# Swapping side chains on a minibinder for a bacterial S23 ribosomal protein

The starting design is a 93-residue minibinder that lays two helices and their connecting loop against a helical face of its target, a bacterial S23 ribosomal protein. All structures and binding changes here are computed, and none has been measured.

Target: MVDYRNYTVWKKAHALVLDIYKTTRNLPSEEKFNLISQMNRAALSVPTNIVEGCGRETQKEFLRFLHISSGSAFELEYLILVCRDLKFIDIETSEELMRQIAEIKRMLFSLIQKIKSDL

Starting design: LDELSEFIYAQLHYLYAGALKVVDDDEVAKAFNDFYDAFDDAQKQIAKMRKKGLANDEKALKKLEKLFKKFEKKADKLEKLIEKVKKERAAAQ

Predicted starting complex, target first:
């Protein structure tokens, strides 16, 4: 087991969660059980799967949670595009969130590669 | 600018998904990092041009063209390598 707080990818994902909650707070209330709920869940899933993977007994289990985290980052990326196309968020906001997700995906790639090489 | 940004993010999405399936191959991992660096350079130039209103600036456009050419070259190399490794693993099963 490793301490998730030692991972820069976790720090970035945590910051992204906060930014997503700020963004979804401003979405139309009609989306409470749709886009707001889905975006907050996808955003939370990114760091929580890193944390859960760190608590597992094996590196193989850790890898599975890192792949789930990666999948949640893909989901969040799509939901941001939907919000932009529906004009719920402006292009500058969507671009900054997309940049943060891209950075997290790169870090997840590096971490997954490192863990796989240690198997 | 928006169309180019959408294109490079779409390429990142596609190639990241593909590279992740063969992430344990050292050549794929290196090629992905090279591709990501080219992506990062291109997206930063686009963001800078949007923020400073340089969409029609000749020097900024020329720099973007060079960065985009490098991005396309790295993307093509990575895609071909992913396909090669996937075919090699399928044949070994």
């Amino acid at each position: 087991m490793v301490d998730y707080r030692n991972y820069t990818v976790w720090k970035k994902a945590h910051a992204l969660v906060l930014d997503i909650y700020k963004t979804t707070r401003n979405l139309p209330s009609e989306e409470k059980f749709n886009l707001i709920s889905q975006m907050n869940r996808a955003a939370l899933s990114v760091p929580t799967n890193i944390v859960e993977g760190c608590g597992r007994e094996t590196q193989k289990e850790f890898l599975r949670f890192l792949h789930i985290s990666s999948g949640s980052a893909f989901e969040l990326e799509y939901l941001i595009l939907v919000c932009r196309d529906l004009k719920f968020i402006d292009i500058e906001t969507s671009e900054e969130l997309m940049r943060q997700i891209a950075e997290i995906k790169r870090m997840l790639f590096s971490l997954i590669q490192k863990i796989k090489s240690d198997l | 600018l928006d169309e180019l940004s959408e294109f490079i993010y779409a390429q990142l999405h596609y190639l990241y998904a593909g590279a992740l399936k063969v992430v344990d191959d050292d050549e794929v991992a290196k090629a992905f990092n090279d591709f990501y660096d080219a992506f990062d350079d291109a997206q930063k130039q686009i963001a800078k041009m949007r923020k400073k209103g340089l969409a029609n600036d000749e020097k900024a456009l020329k720099k973007l063209e060079k960065l985009f050419k490098k991005f396309e070259k790295k993307a093509d190399k990575l895609e071909k390598l992913i396909e090669k490794v996937k075919k090699e693993r399928a044949a070994a099963q």

On binder helix 1, Y9 rests on target M98, L12 on target A102 and H13 on target F74. Binder Y16, A19, L20 and V23 gather around target F109, joined by A29 and F32 from helix 2. Salt bridges link binder E6 to target R84 and binder D37 to target R106. Each trial makes swaps in the working design, the best so far, and is judged against it.

## Helix 1 and its neighbours

Trial 1. With E6D and A17V, interaction with the target is predicted to be favoured. The shorter D6 keeps the salt bridge to target R84, and valine packs against target F74, which alanine only grazed. Binder R50 also pairs with target E95, while binder D2, S5 and V23 each give up a contact. Fuller packing may explain the gain, though neither swap is tested alone. Both enter the working design.

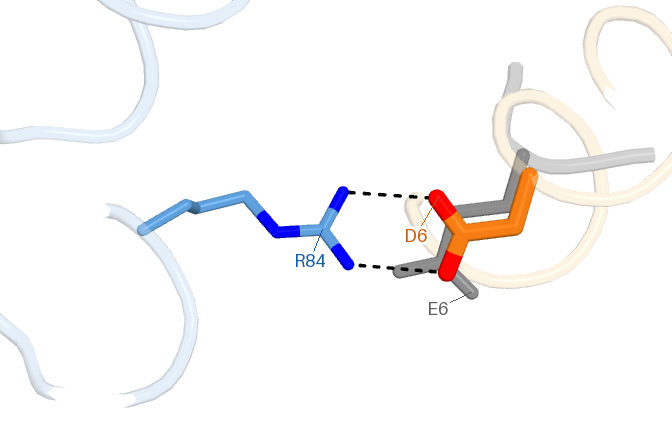
E6D beside target R84, with the old side chain gray, the new one orange and target residues blue. In every panel, a dashed line is a polar contact in that particular model; the description keeps to bonds found in a majority of the models.

Trial 2. For Y9L and F32L, predicted binding is far lower. Y9 packs on target M98 and hydrogen-bonds to the backbone of target R99, while F32 lies against target F109. The variant has no reliable placement, perhaps because leucine offers less surface than either ring and cannot make that bond.

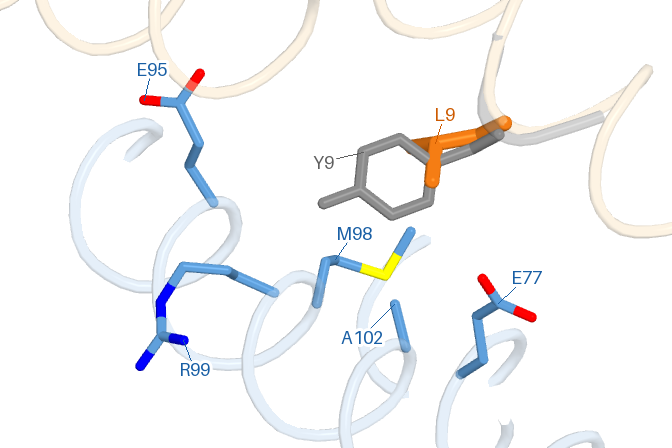
Y9L laid onto the earlier pose, near target M98, R99 and A102.

Trial 3. Carrying Y9F, L20P, F32K and A47Q, the binder falls far behind in the prediction, with its position uncertain. L20 normally touches target H67, F109 and I112, and proline is likely to distort the helix there. Lysine also brings charge to the nonpolar contact with target F109, so the loss says little about Y9's hydroxyl.

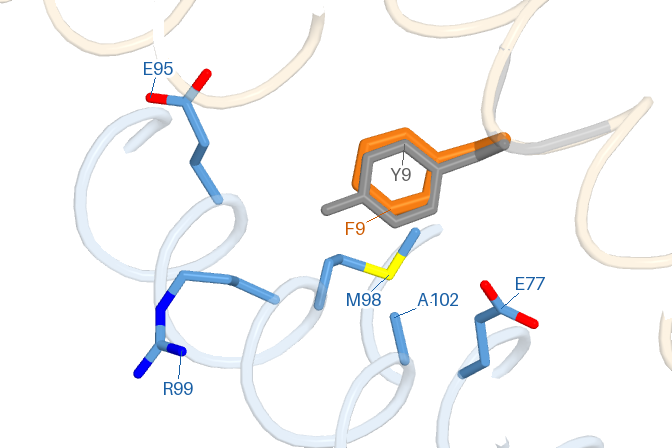
Y9F superimposed on the earlier pose, beside target M98 and R99.

## Helix 2 and the loop, facing target R106 and F109

Trial 4. Were the binder to take on N33G and D37W, a large loss of binding would be expected. Both original residues engage target R106, N33 by a hydrogen bond and D37 by a salt bridge. No trustworthy pose emerges. Removing the arginine's partners could be responsible, as could glycine loosening the helix.

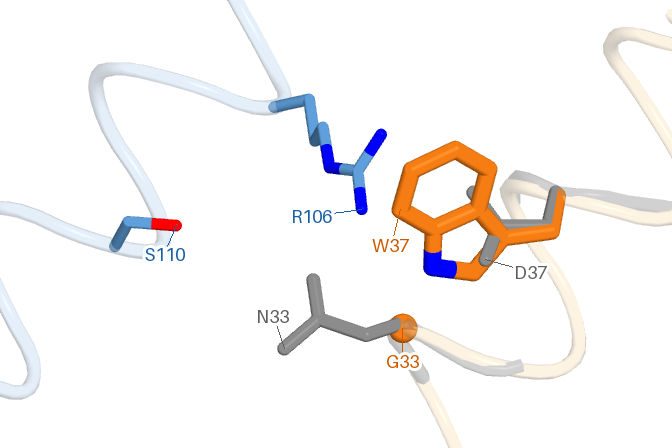
D37W and N33G placed on the earlier pose, with target R106 and S110.

Trial 5. Under F32Y and F39D, the modelled interaction is strongly disfavoured, and the binder's placement is unclear. The two phenylalanines cover target F109 and A102, respectively. A hydroxyl or a charge in such places probably sheds water without finding a partner to compensate.

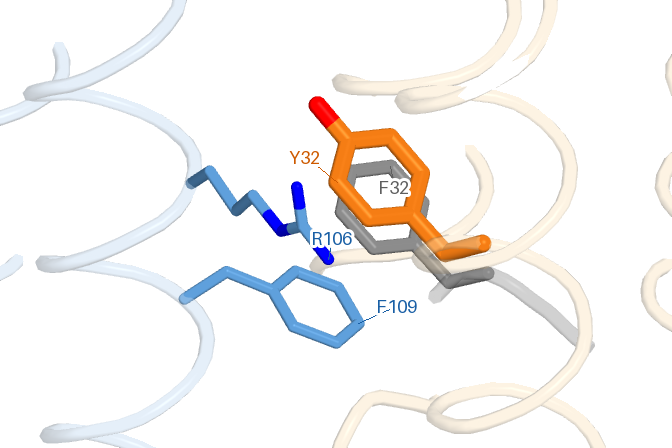
F32Y next to target R106 and F109.

Trial 6. For V23L and D26L, computed binding is much lower, again without a dependable pose. V23 sits in the loop against target F109 and Q113, and D26 only brushes target Q113. These contacts do not explain so large a drop, though aspartate often stabilizes the start of a helix in a way leucine cannot.

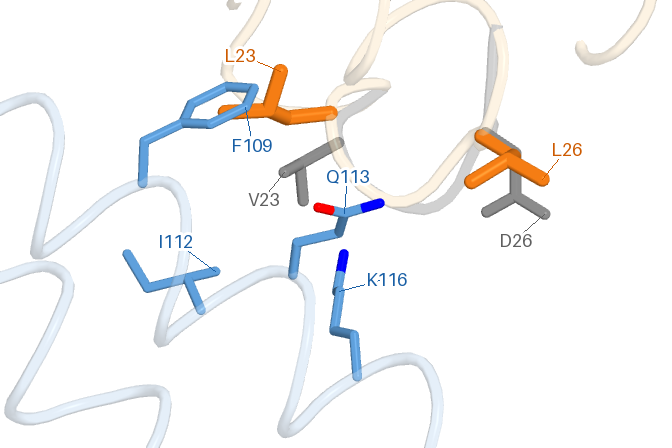
V23L and D26L overlaid on the earlier pose, near target F109, I112, Q113 and K116.

## Binder position 9 and target M98

Trial 7. With Y9I and D26I, the binder is predicted to underperform the working design by a wide margin. I9 loses tyrosine's contacts with target M98 and R99 and scarcely reaches target E77, while I26 makes no lasting contact. Binder Q43 also leaves target R99. New hydrogen bonds from binder Y16, N33 and Y36 apparently do not compensate.

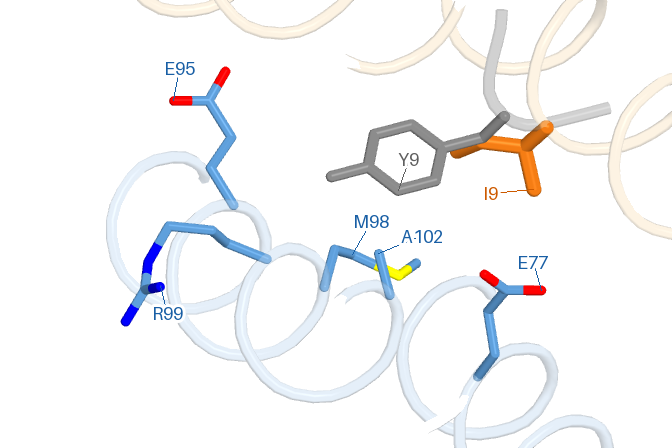
Y9I among target E77, M98 and R99.

Trial 8. Adopting Y9W and F39Q would leave predicted binding about the same. Tryptophan spreads across target E95, M98, R99 and A102 and hydrogen-bonds to E95, suggesting that this site accommodates a large ring. However, Q39 gives up the packing on target A102, binder R50 loses its salt bridge, and binder D6 ends up near the like charge of target E95. Gains and losses may cancel, and the working design stays unchanged.

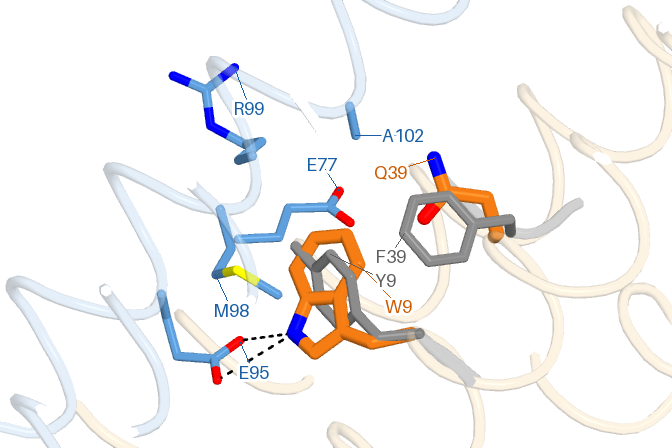
Y9W and F39Q with target E95, M98, R99 and A102.

## The patch around target S70 and F109

Trial 9. Under Y16F, F39Y, A47R and K51Q, the interaction is computed to be heavily disfavoured, and no pose is convincing. Y16 packs against target F74, K105 and F109, hydrogen-bonding to target S70 and the K105 backbone. Phenylalanine keeps the ring but lacks the hydroxyl, a plausible cost that cannot be separated from the other swaps.

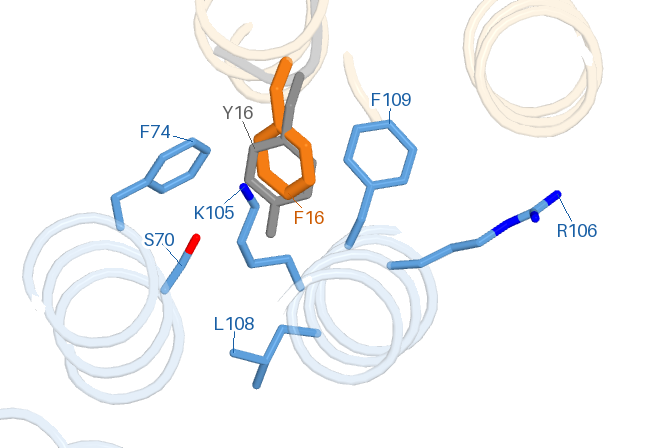
Y16F surrounded by target S70, F74, K105 and F109.

Trial 10. For A10G, Q11E, L20Y and D34E, predicted binding is far lower. Only position 20 holds the target steadily. Tyrosine there hydrogen-bonds to target H67 and packs on target H67, S70 and I112, but loses leucine's contact with target F109. That trade may be poor, and glycine may also weaken helix 1.

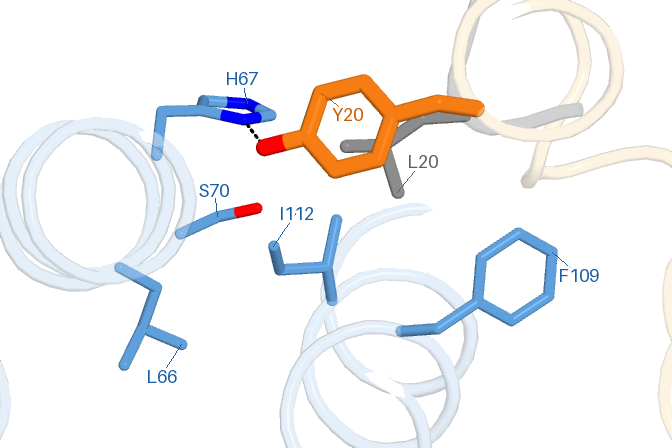
Y20, from the L20Y swap, beside target H67, S70, F109 and I112.

Trial 11. Given A19R and N33Q, the binder is expected to trail the working design badly, and it cannot be placed reliably. A19 fits against target F109, where a long, charged arginine may lack room. Glutamine's extra length could also upset the hydrogen bond that N33 makes to target R106.

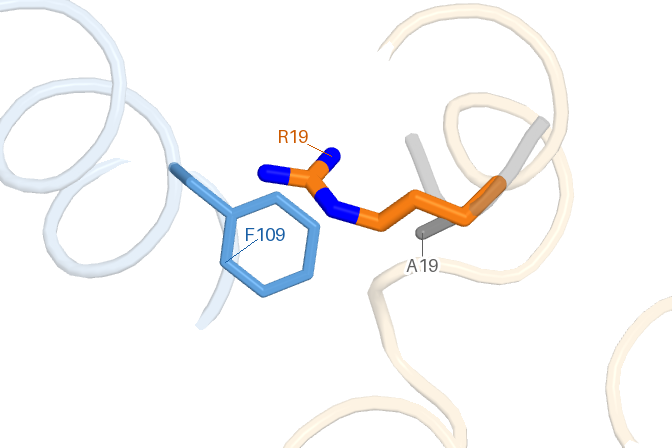
A19R set onto the earlier pose, next to target F109.

Trial 12. Taking on Y16L, A19P, Y36L and A47W would bring a large predicted loss, with the pose unresolved. The swaps remove Y16's ring and hydroxyl, along with the Y36 ring that covers target A102 and R106. Proline probably disrupts helix 1 beside target F109 as well.

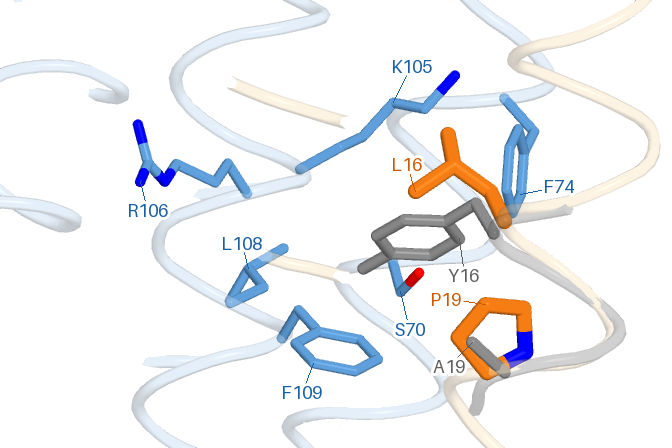
Y16L and A19P mapped onto the earlier pose, with target S70, F74, K105 and F109.

Trial 13. With L20R and K51D, the modelled interaction is sharply disfavoured. Arginine keeps target H67 and hydrogen-bonds to target S70, but abandons target F109 and I112. D51 puts a negative charge near target E92. Lost nonpolar packing and charge repulsion may both contribute.

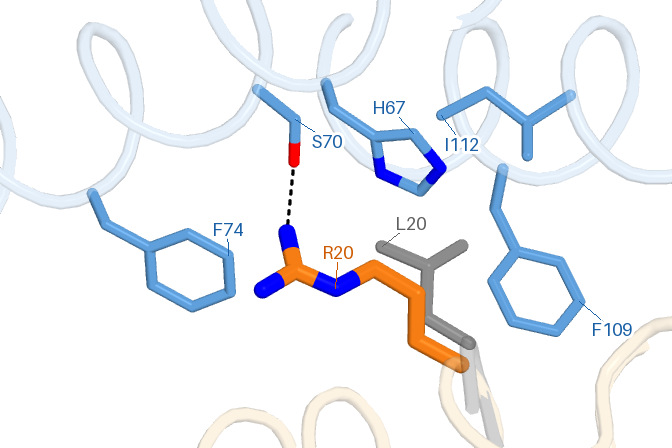
L20R near target H67, S70, F109 and I112.

## Along helix 1, from target R84 to H67

Trial 14. For D2E, H13R, K21E and A29V, predicted binding is higher. R13 keeps histidine's packing on target F74 and reaches target E77 to form a salt bridge. E2 pairs with target R84, despite lying near target D85. V29 adds target F109 to alanine's contact with target Q113, and position 21 remains uninvolved. Better charge pairing and packing probably share the credit, and all four swaps join the working design.

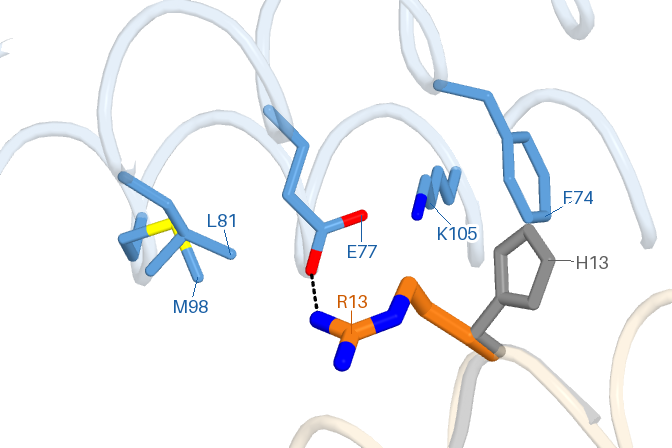
H13R beside target F74 and E77.

Trial 15. Bearing E2I, L20H, F32M and Y36E, the binder does far worse in the prediction and finds no clear position. Isoleucine cannot keep the salt bridge to target R84. The other swaps make position 20 more polar and remove the rings against target F109 and R106, so several causes are possible.

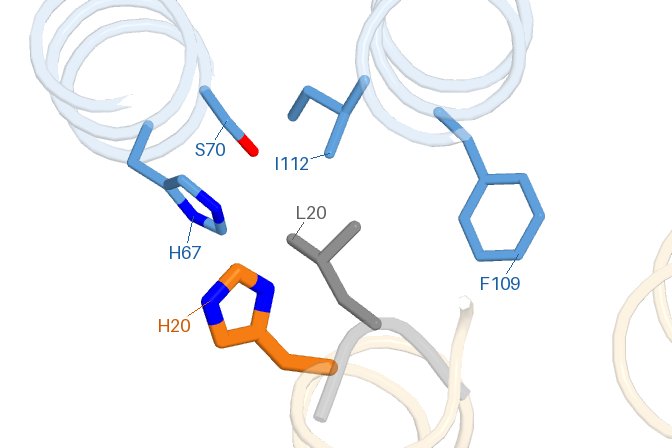
L20H laid over the earlier pose, with target H67, S70, F109 and I112.

Trial 16. Were the binder to take on D6L, A10F, L12F and A47V, binding would be expected to fall. F12 extends leucine's contact with target A102 to target K105, while F10 and V47 hardly meet the target. L6 touches target R84 but cannot pair with its charge, and binder R13 loses target E77. The missing salt bridges may outweigh the added packing.

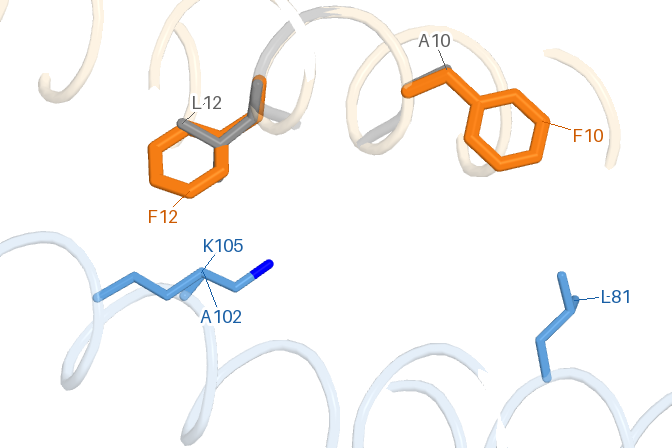
L12F and A10F near target L81, A102 and K105.

Trial 17. Under E2D, V17I, L20F and Q43S, the interaction is predicted to be strongly disfavoured. D2 trades the salt bridge to target R84 for contact with target I91. I17, F20 and S43 keep their predecessors' partners, so the contacts do not readily explain the size of the loss. The bulkier side chains at 17 and 20 may fit less well.

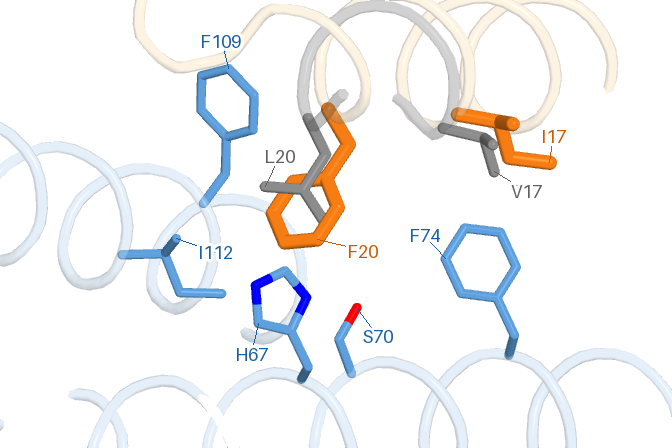
L20F and V17I against target H67, F74, F109 and I112.

Trial 18. For D6N and R13L, computed binding is lower. N6 makes only a hydrogen bond to target R84, and L13 keeps target F74 but loses target E77. Binder V17 and V29 also lose packing, among other shifts. As in trial 16, the drop accompanies the loss of both salt bridges, suggesting that these charges help.

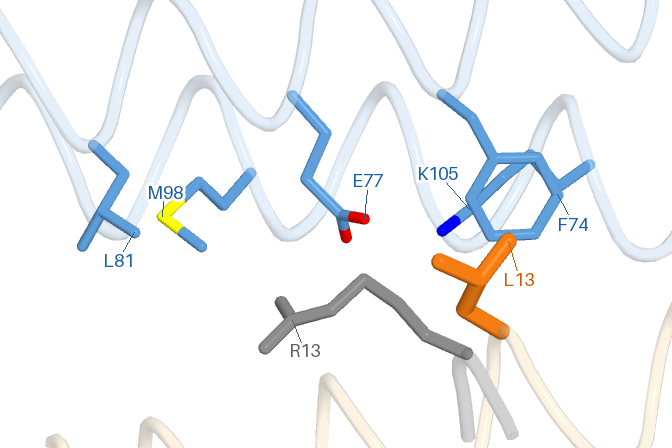
R13L alongside target F74 and E77.

## Around target R99 and A102

Trial 19. With L12F and K44D, the binder is predicted to outperform the working design. F12 again covers target A102 and K105. Lysine at 44 had no lasting contact, but aspartate forms a salt bridge with target R99, as binder D40 now does too. Binder Y36 leaves target A102 and binder R50 loses target E95. Both swaps are kept. Since L12F also appears in the weaker prediction of trial 16, its own contribution remains uncertain.

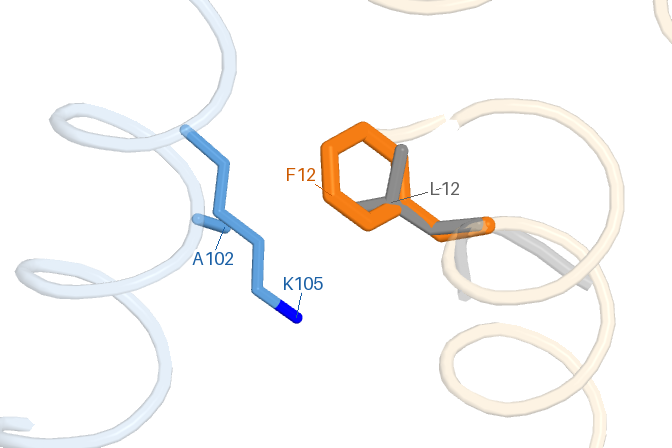
L12F beside target A102 and K105.

## What this target wants

The design from trial 19 is the best overall, with a confidently modelled interface and predicted binding far above the start. It carries D2E, E6D, L12F, H13R, A17V, K21E, A29V and K44D.

Final design: LEELSDFIYAQFRYLYVGALEVVDDDEVVKAFNDFYDAFDDAQDQIAKMRKKGLANDEKALKKLEKLFKKFEKKADKLEKLIEKVKKERAAAQ

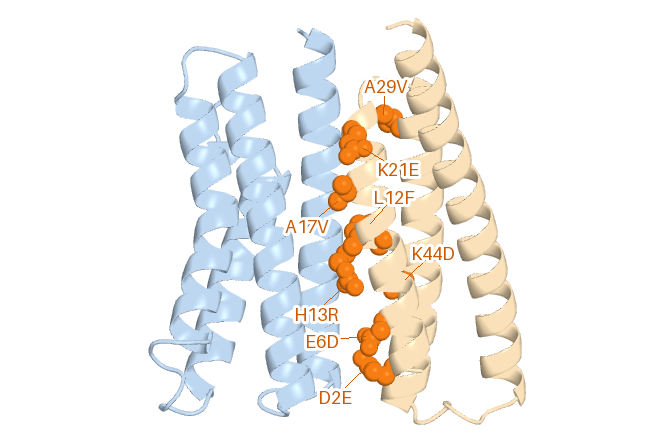
The final complex, with the target pale blue, the binder pale orange and side chains that differ from the start as orange spheres.

The predictions favour a close nonpolar fit around target F109, supplied by binder A19, L20, V23, V29 and F32, with V17 against target F74. They also favour binder aromatics along the middle of the interface: Y16 for packing and a hydrogen bond to target S70, a large ring at 9 over target M98, F12 and F39 over target A102, and Y36 against target R106.

Around this core, the favoured binder charges complement the target's: D6 for target R84, R13 for target E77, and D40 and D44 for target R99. Binder E2 is less settled, as it rests on target I91 in the final model.

Because swaps always come in groups, the cautions are inferences. The predictions argue against proline in helix 1, aliphatic replacements for the interface tyrosines, charge in the nonpolar patch, and neutralizing binder positions 6 and 13 together. They also favour leaving L20 and F32 alone, since every variant that changes either is predicted to bind far worse.